Engineer: The target is the ferredoxin-type protein NapF from Laribacter.

Target sequence: MLSRADLLRGRFGRHHRPQIRPPGAIDETGFLASCTRCEDCRNACPQQVIVAGNGGYPTLDTRQAGCTFCGACQRACTTAALGIAPEARLAWRPVFAGNCLALNQVVCRSCSDSCDTAAISFALQTGGRSQPVMDGPSCTGCGHCVSACPVQALSMQSPSPDEESPA

Starting binder sequence: QITPDMRRDLRFEFMKYWRDYREGPPEEALRRREEKLYRILSPRYYPLLERYIERIRSEGRMSYEEARRHFRELIRELKQQ

Co-folded model of the target and the binder:
């Protein structure tokens, strides 16, 4: 049963989603055991996409900018928490909300235009509507598409573990 | 044709090459990074990839956004082949 506090904060359904750690993070159990919550990764991020999440542990927020995979957070971390190479991709993907302009018969391709790997396309539908289509295997999880959206219709959400594509 | 996995892998290695080049590592280290790029693509695409590598080398202070733009152009051209 949801608490009254959960409803007032606008949180419903699942109460806590897993946090998305900076690129190169080890598995979540090891990350929580190794990270000292020092915020060095956040302070080092030139894109300023690392914020304090639940419990003071770092998480990503790409609403203003995307991750460039530059490695600054890994170089700043003095623990094993960010010890894996980041090219395995961030394990989250954009999800489109109903206010997406293309879904409402307005020509818009801003997210696709900002996507380095051409992971977002649009399927033409009846009535001038276009359905955004996500190609998961080509997505790096950078989040540039979120900041590119003029109506904030995209958010990054974690896929299930079984959606990880082999490299 | 270039697959989705190839586009992702190429993006990582291309941007690593660009970043390494700006930092000025020994030529041999840069050659090894470049070799990883070539391993992703079949030889028929090598002249195209070489052209984009030359763009990075000729603009020694290429910004992140410029590198992204060049990479998107490379992807577009690869898909047309």
């Amino acid at each position: 049963m949801l608490s009254r506090a959960d409803l007032l904060r606008g949180r419903f359904g699942r109460h806590h989603r897993p946090q998305i750690r900076p690129p190169g993070a080890i598995d979540e159990t090891g990350f929580l055991a190794s990270c000292t919550r020092c915020e060095d990764c956040r302070n080092a991020c030139p894109q300023q996409v690392i914020v304090a999440g639940n419990g003071g542990y770092p998480t990503l927020d790409t609403r203003q900018a995307g991750c460039t995979f530059c490695g600054a957070c890994q170089r700043a971390c003095t623990t094993a928490a960010l010890g894996i190479a980041p090219e395995a991709r961030l394990a989250w993907r954009p999800v489109f909300a109903g206010n997406c302009l293309a879904l409402n018969q307005v020509v818009c391709r801003s997210c696709s235009d900002s996507c380095d790997t051409a992971a977002i396309s649009f399927a033409l539908q009846t009535g001038g509507r276009s359905q955004p289509v996500m190609d998961g295997p080509s997505c790096t999880g950078c989040g540039h598409c979120v900041s590119a959206c003029p109506v904030q219709a995209l958010s990054m959400q974690s896929p299930s573990p079984d959606e990880e594509s082999p490299a | 044709q270039i697959t989705p996995d190839m586009r992702r892998d190429l993006r990582f290695e291309f941007m690593k090459y660009w970043r390494d080049y700006r930092e000025g590592p020994p030529e041999e280290a840069l050659r090894r990074r470049e070799e990883k790029l070539y391993r992703i693509l079949s030889p028929r695409y090598y002249p195209l990839l070489e052209r984009y590598i030359e763009r990075i080398r000729s603009e020694g202070r290429m910004s992140y956004e410029e590198a992204r733009r060049h990479f998107r152009e490379l992807i577009r051209e690869l898909k047309q082949q």

Analyst: The structures and binding effects here, however plausible, are computed rather than measured.

Engineer: In the first trial, what does R11M/F12V/R68Y/R72A do to the predicted strength of the complex?

Analyst: It weakens it greatly, leaving no reliable pose. In the starting binder, Arg11 on helix 1 and Arg68 and Arg72 on helix 4 form salt bridges with the target's Asp116. Binder Phe12 rests against the target's Phe69, Glu87, Arg89 and Thr140. Removing those charges while shrinking the ring to valine probably undermines both patches.

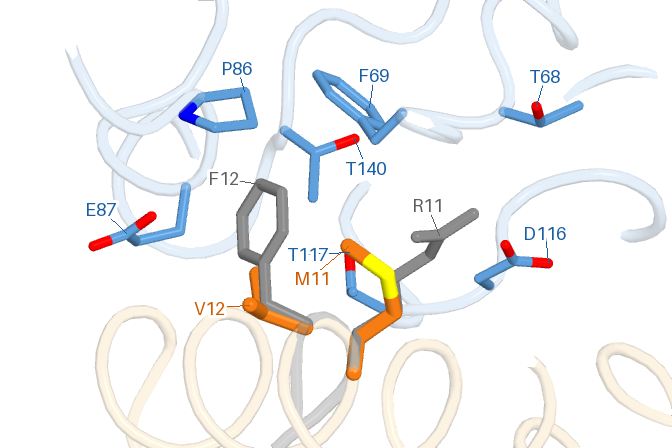
R11M and F12V on the parent's pose near target Phe69, Asp116 and Thr117, with old side chains gray, new ones orange and target residues blue. Dashes in these pictures mark polar contacts in a single prediction; a bond that most other predictions lack is treated as absent in the text.

Engineer: Would you class D5E/R11F/K16Q/H70N as predicted to be affinity-enhancing, affinity-reducing or neutral?

Analyst: Affinity-reducing, in the model. Binder Phe11 lies against the target's Asp116, Thr117 and Thr140 but cannot keep the arginine's salt bridge. Binder Gln16 gives up the bridge to target Glu87 and only grazes target Phe69. On the binder, Glu5 settles against target Pro137, position 70 stays out of steady contact, and Arg7 stops packing against target Thr117. The lost charge pairs may outweigh the added packing.

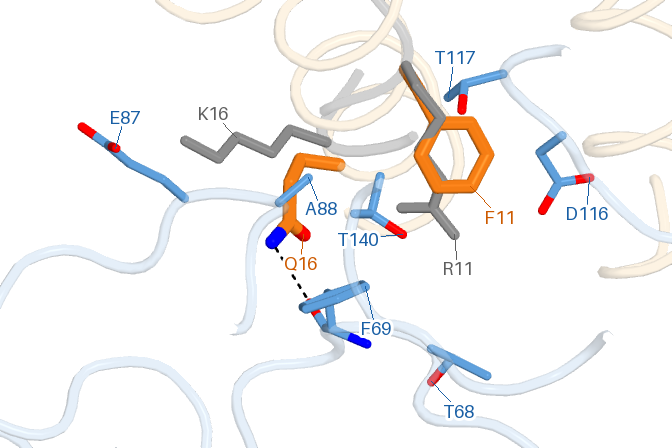
R11F and K16Q beside target Phe69, Glu87, Asp116 and Thr140.

Engineer: How would you summarise the predicted binding consequence of R11Y/F71N?

Analyst: Enhanced predicted binding, so this becomes the parent sequence. Binder Tyr11 trades the salt bridge for packing against the target's Asp116, Thr117 and Thr140, so that bridge appears dispensable. On helix 4, Asn71 hydrogen-bonds to the backbone of target Asp116, where phenylalanine only leaned against the residue. A ring with a polar tip and a small amide plausibly suit this polar loop, though their contributions cannot be separated.

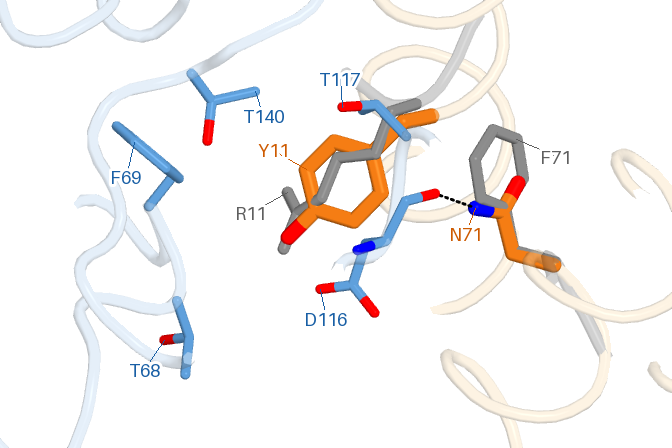
R11Y and F71N with target Asp116, Thr117 and Thr140.

Engineer: In which direction is R7A/R19L/R68K/R72Q expected to push binding?

Analyst: Steeply downward, with no dependable pose predicted. In the parent sequence, Arg7 pairs with target Asp135 and hydrogen-bonds to target Ser138 and the backbone of Thr117 and Ala118. Alanine's side chain can do none of that. The variant also replaces binder Arg19, which touches target Cys70, and both helix 4 arginines that bridge to target Asp116, so the loss has several possible sources.

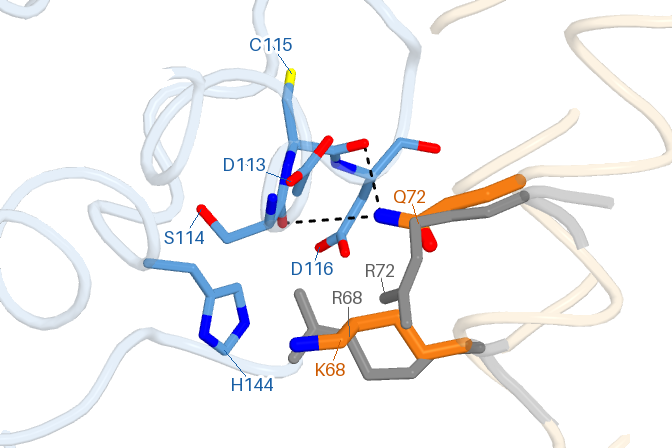
R68K and R72Q near target Asp113, Ser114, Asp116 and His144.

Engineer: Up, down or flat: predicted binding after R7K/R19S?

Analyst: Far down, and the model cannot place the binder with confidence. Lysine keeps the charge at binder position 7 but lacks arginine's broad guanidinium group, which can donate hydrogen bonds in several directions. Serine at binder position 19 is probably too short to reach target Cys70. Either change could be responsible.

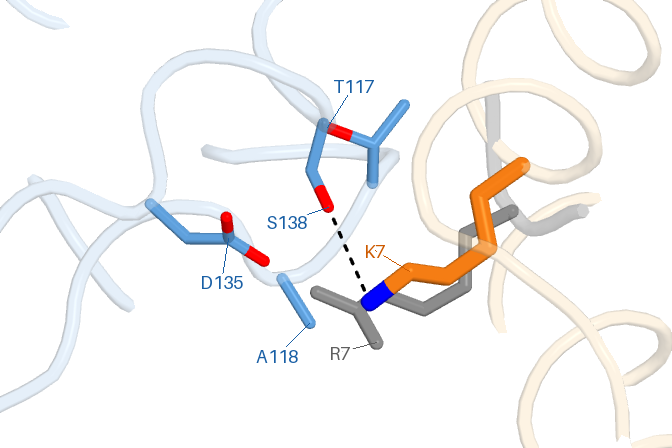
R7K among target Thr117, Ala118, Asp135 and Ser138.

Engineer: What does R8Q/R19N/Y64H/R68K do to the modelled strength of the complex?

Analyst: It weakens it severely, and no convincing pose emerges. Binder Arg8 sits near the like charge of target Arg89, but it also hydrogen-bonds to the backbone of target Pro137 and packs against Ser138. Binder Tyr64 and Arg68 both engage target His144, and binder Arg19 meets target Cys70. Any relief from repulsion seems outweighed by shortening all these side chains.

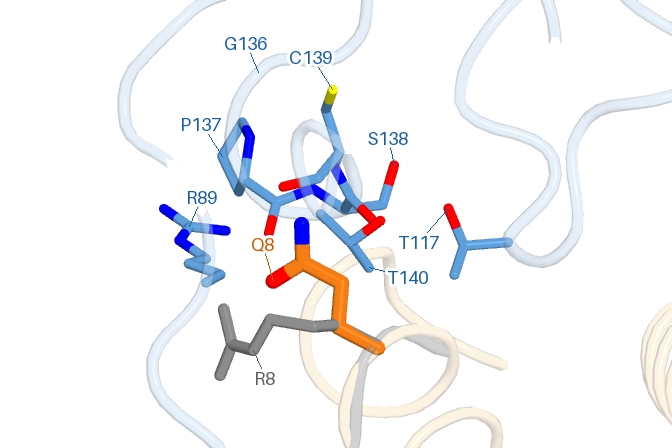
R8Q on the parent's pose near target Arg89, Pro137 and Ser138.

Engineer: Is N71Q/R72E predicted to enhance affinity, reduce it or be neutral?

Analyst: It greatly reduces predicted affinity, leaving the pose uncertain. Binder Arg72 bridges to target Asp116 and hydrogen-bonds to the backbone of target Asp113. Glutamate puts a negative charge beside those aspartates, which probably repels them. The longer glutamine at binder position 71 may also misplace the amide that bonds to the target backbone.

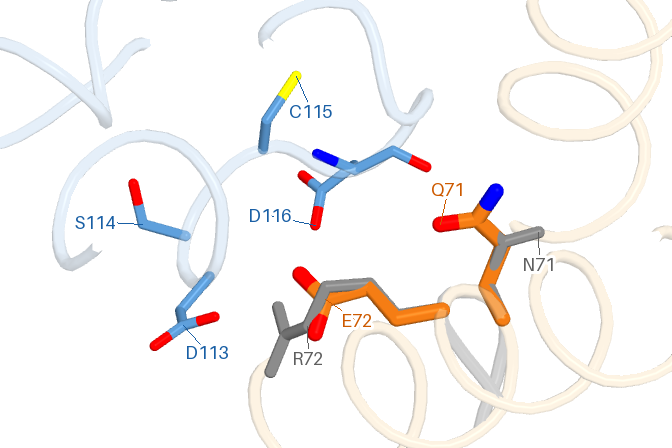
R72E and N71Q on the parent's pose beside target Asp113 and Asp116.

Engineer: Can you sum up the expected effect of F12V/K16I on binding?

Analyst: Much reduced binding is predicted, without a trustworthy pose. Valine probably cannot span the surface that binder Phe12 covers across the target's Phe69, Arg89 and Thr140. One helical turn along, isoleucine cannot replace the salt bridge from binder Lys16 to target Glu87. Both changes are hydrophobic, so that property alone seems insufficient here.

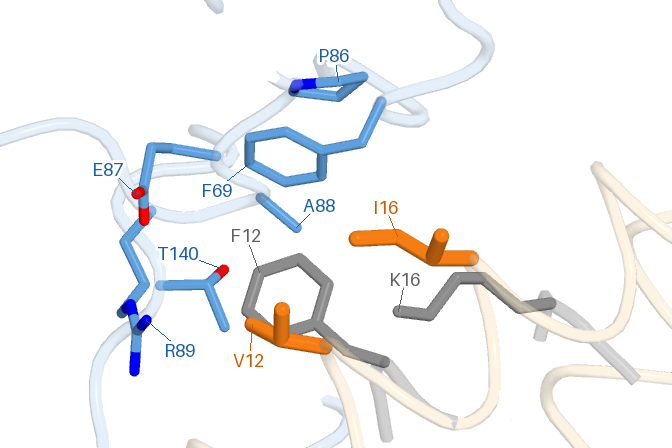
F12V and K16I near target Phe69, Glu87, Arg89 and Thr140.

Engineer: Which way does F12D/R22Y/K36E/Y45H push binding in the model?

Analyst: Sharply downward, with no settled pose. Binder positions 22, 36 and 45, on helices 1, 2 and 3, have no steady target contact, so suspicion falls on F12D. It replaces a broad ring with a short, charged group that is costly to shield from water. The other changes could still affect the binder's fold.

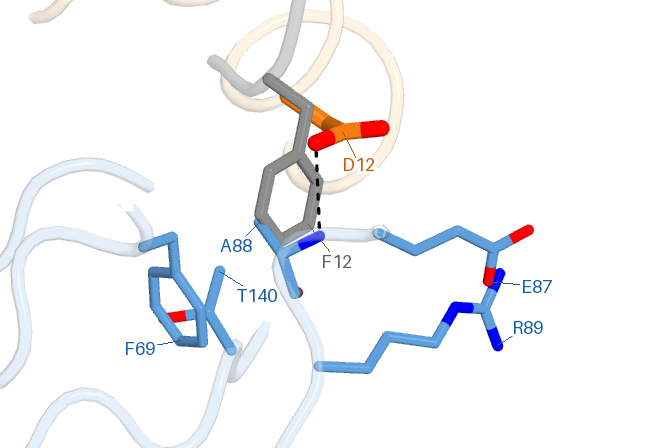
F12D near target Phe69, Glu87, Arg89 and Thr140.

Engineer: Is predicted binding up, down or flat after Y11F/F12R/E23R/K79A?

Analyst: Down by a lot, and the binder's placement is unreliable. Arginine at binder position 12 removes the aromatic ring and brings positive charge toward target Arg89. Binder position 11 loses its hydroxyl, while Glu23 has no steady contact to lose and Lys79 only brushes target Ala118. F12R is the likeliest cause, though it is not isolated.

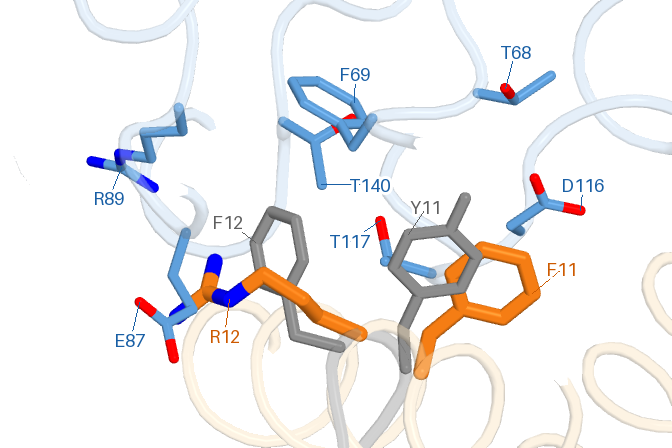
F12R and Y11F on the parent's pose near target Phe69, Arg89, Asp116 and Thr140.

Engineer: How does P4T/R72K affect the predicted strength of the complex?

Analyst: It weakens it greatly. Binder Thr4 keeps proline's contacts with the target's Asp135, Pro137 and Ser138. Binder Lys72 still touches target Asp116 and bonds to the backbone of Asp113, but the salt bridge disappears. Elsewhere, binder Arg7 and Lys16 lose their packing against target Thr117 and Glu87, respectively. Arginine's reach may matter at position 72, although these modest differences do not fully explain so large a drop.

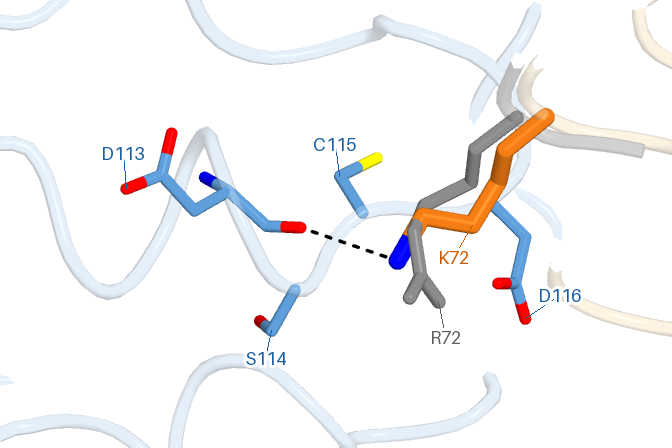
R72K beside target Asp113, Ser114 and Asp116.

Engineer: How would you classify R7Y/R8E/K16D/R72Q by predicted affinity?

Analyst: Strongly affinity-reducing in the model, with no credible pose. The changes at binder positions 7, 16 and 72 remove the positive partners of target Asp135, Glu87 and Asp116, and binder Asp16 would put acid against acid. Binder Glu8 might attract target Arg89, but any such benefit is hidden by the overall loss.

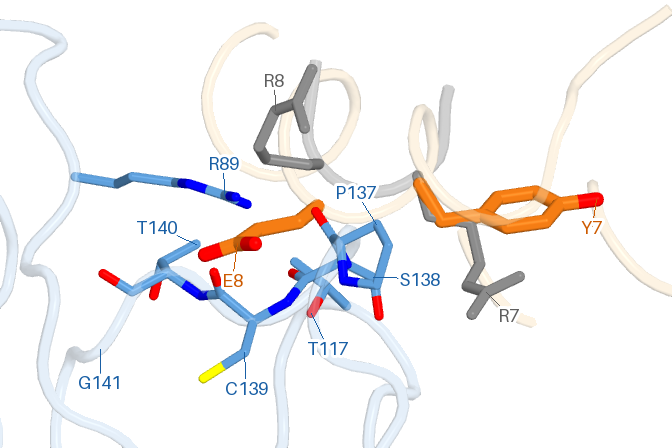
R8E and R7Y on the parent's pose near target Arg89, Thr117, Pro137 and Ser138.

Engineer: What is the predicted binding consequence of R7M/R19S/Y64I/R72H?

Analyst: Greatly reduced predicted binding, and no clear pose. Methionine offers length at binder position 7 without arginine's charge or hydrogen-bond donors. Isoleucine cannot reproduce the hydrogen bond from binder Tyr64 to target His144. Binder Ser19 and the mostly neutral His72 are probably poor substitutes for the arginines reaching target Cys70 and Asp116.

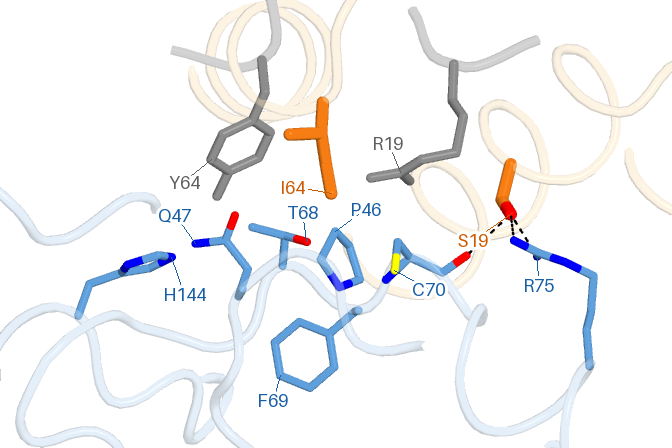
Y64I and R19S near target Thr68, Cys70 and His144.

Engineer: Where does R7Q/R8W push computed binding?

Analyst: Far downward, with the pose left in doubt. Glutamine at binder position 7 can hydrogen-bond but cannot form the salt bridge with target Asp135. Tryptophan at binder position 8 removes the like charge near target Arg89, yet it is bulky and may fit poorly where arginine meets the target's Pro137 and Ser138.

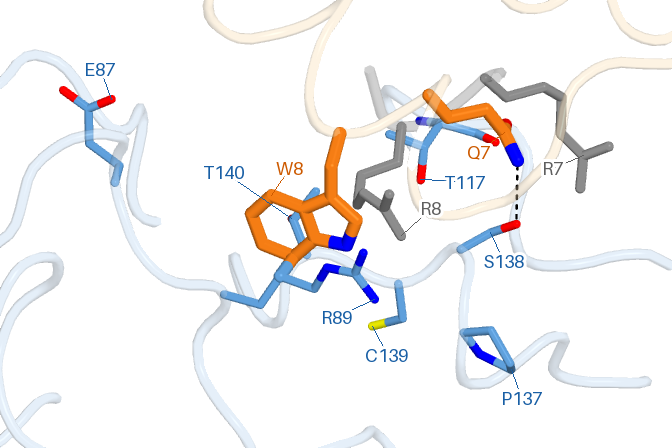
R8W and R7Q near target Arg89, Thr117, Pro137 and Ser138.

Engineer: Up, down or flat: expected binding after D5E/D20E/R22Q/Y38R?

Analyst: Up, in the prediction, and this becomes the parent sequence. Binder Asp5 only grazes target Pro137, whereas the longer glutamate rests against it. Binder positions 20, 22 and 38 make no steady target contact before or after. The extra packing may help, but D5E also appears in the second trial, which fares worse, and indirect effects from the other changes remain possible.

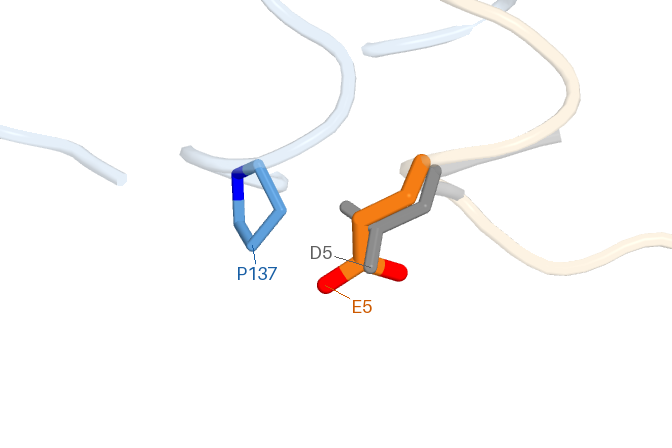
D5E beside target Pro137.

Engineer: What does P4V/F12E/R19E/R72V do to the complex's predicted strength?

Analyst: It weakens it drastically, and no reliable pose remains. Binder Glu12 replaces the ring with an acid near target Glu87, and Val72 cannot bridge to target Asp116. The binder's contacts from Pro4 to target Pro137 and from Arg19 to target Cys70 may suffer too.

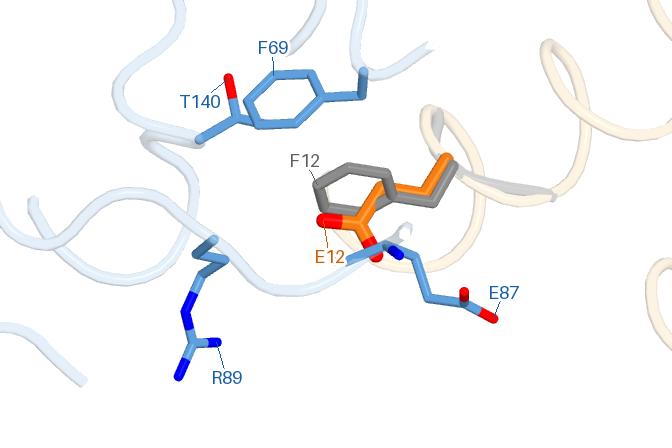
F12E on the parent's pose near target Phe69, Glu87, Arg89 and Thr140.

Engineer: Which design comes out best overall?

Analyst: The one carrying R11Y/F71N and D5E/D20E/R22Q/Y38R. It is predicted to bind far better than the start, with a confidently modelled interface.

Final sequence: QITPEMRRDLYFEFMKYWREYQEGPPEEALRRREEKLRRILSPRYYPLLERYIERIRSEGRMSYEEARRHNRELIRELKQQ

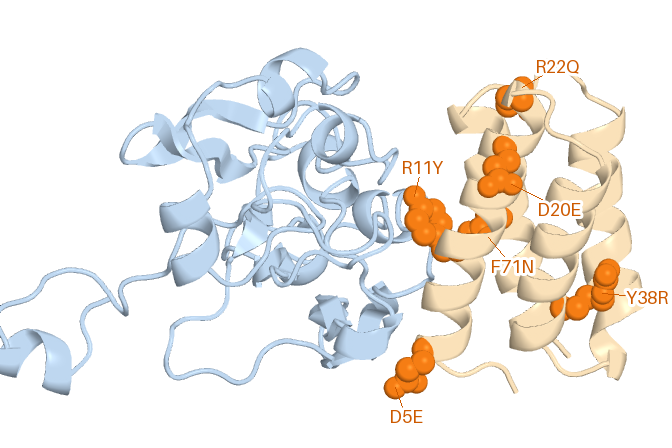
The whole final complex, with the target pale blue, the binder pale orange and side chains that differ from the start as orange spheres.

Engineer: What does this target want from a binder?

Analyst: The predictions favor helices 1 and 4 presenting long, positive side chains to the target's acids: binder Arg7 to Asp135, Lys16 to Glu87, and Arg68 and Arg72 to Asp116. They favor aromatic rings alongside, with binder Tyr11 over the target's Thr117 and Thr140, Phe12 against its Phe69 and Arg89, and Tyr64 hydrogen-bonding to its His144.

Around the edges, the binder's Pro4, Glu5 and Arg8 meet the target's Pro137 and Ser138 region, and its Arg19 reaches target Cys70. Binder Asn71 arrives with an improvement, but its hydrogen bond is absent from the final model, so its role is less certain.

The predictions argue against small or charged residues at binder position 12, acids facing the target's acids, and replacing Arg7, Arg68 or Arg72, even with lysine. Every trial combines changes, so these preferences are inferred from groups of changes.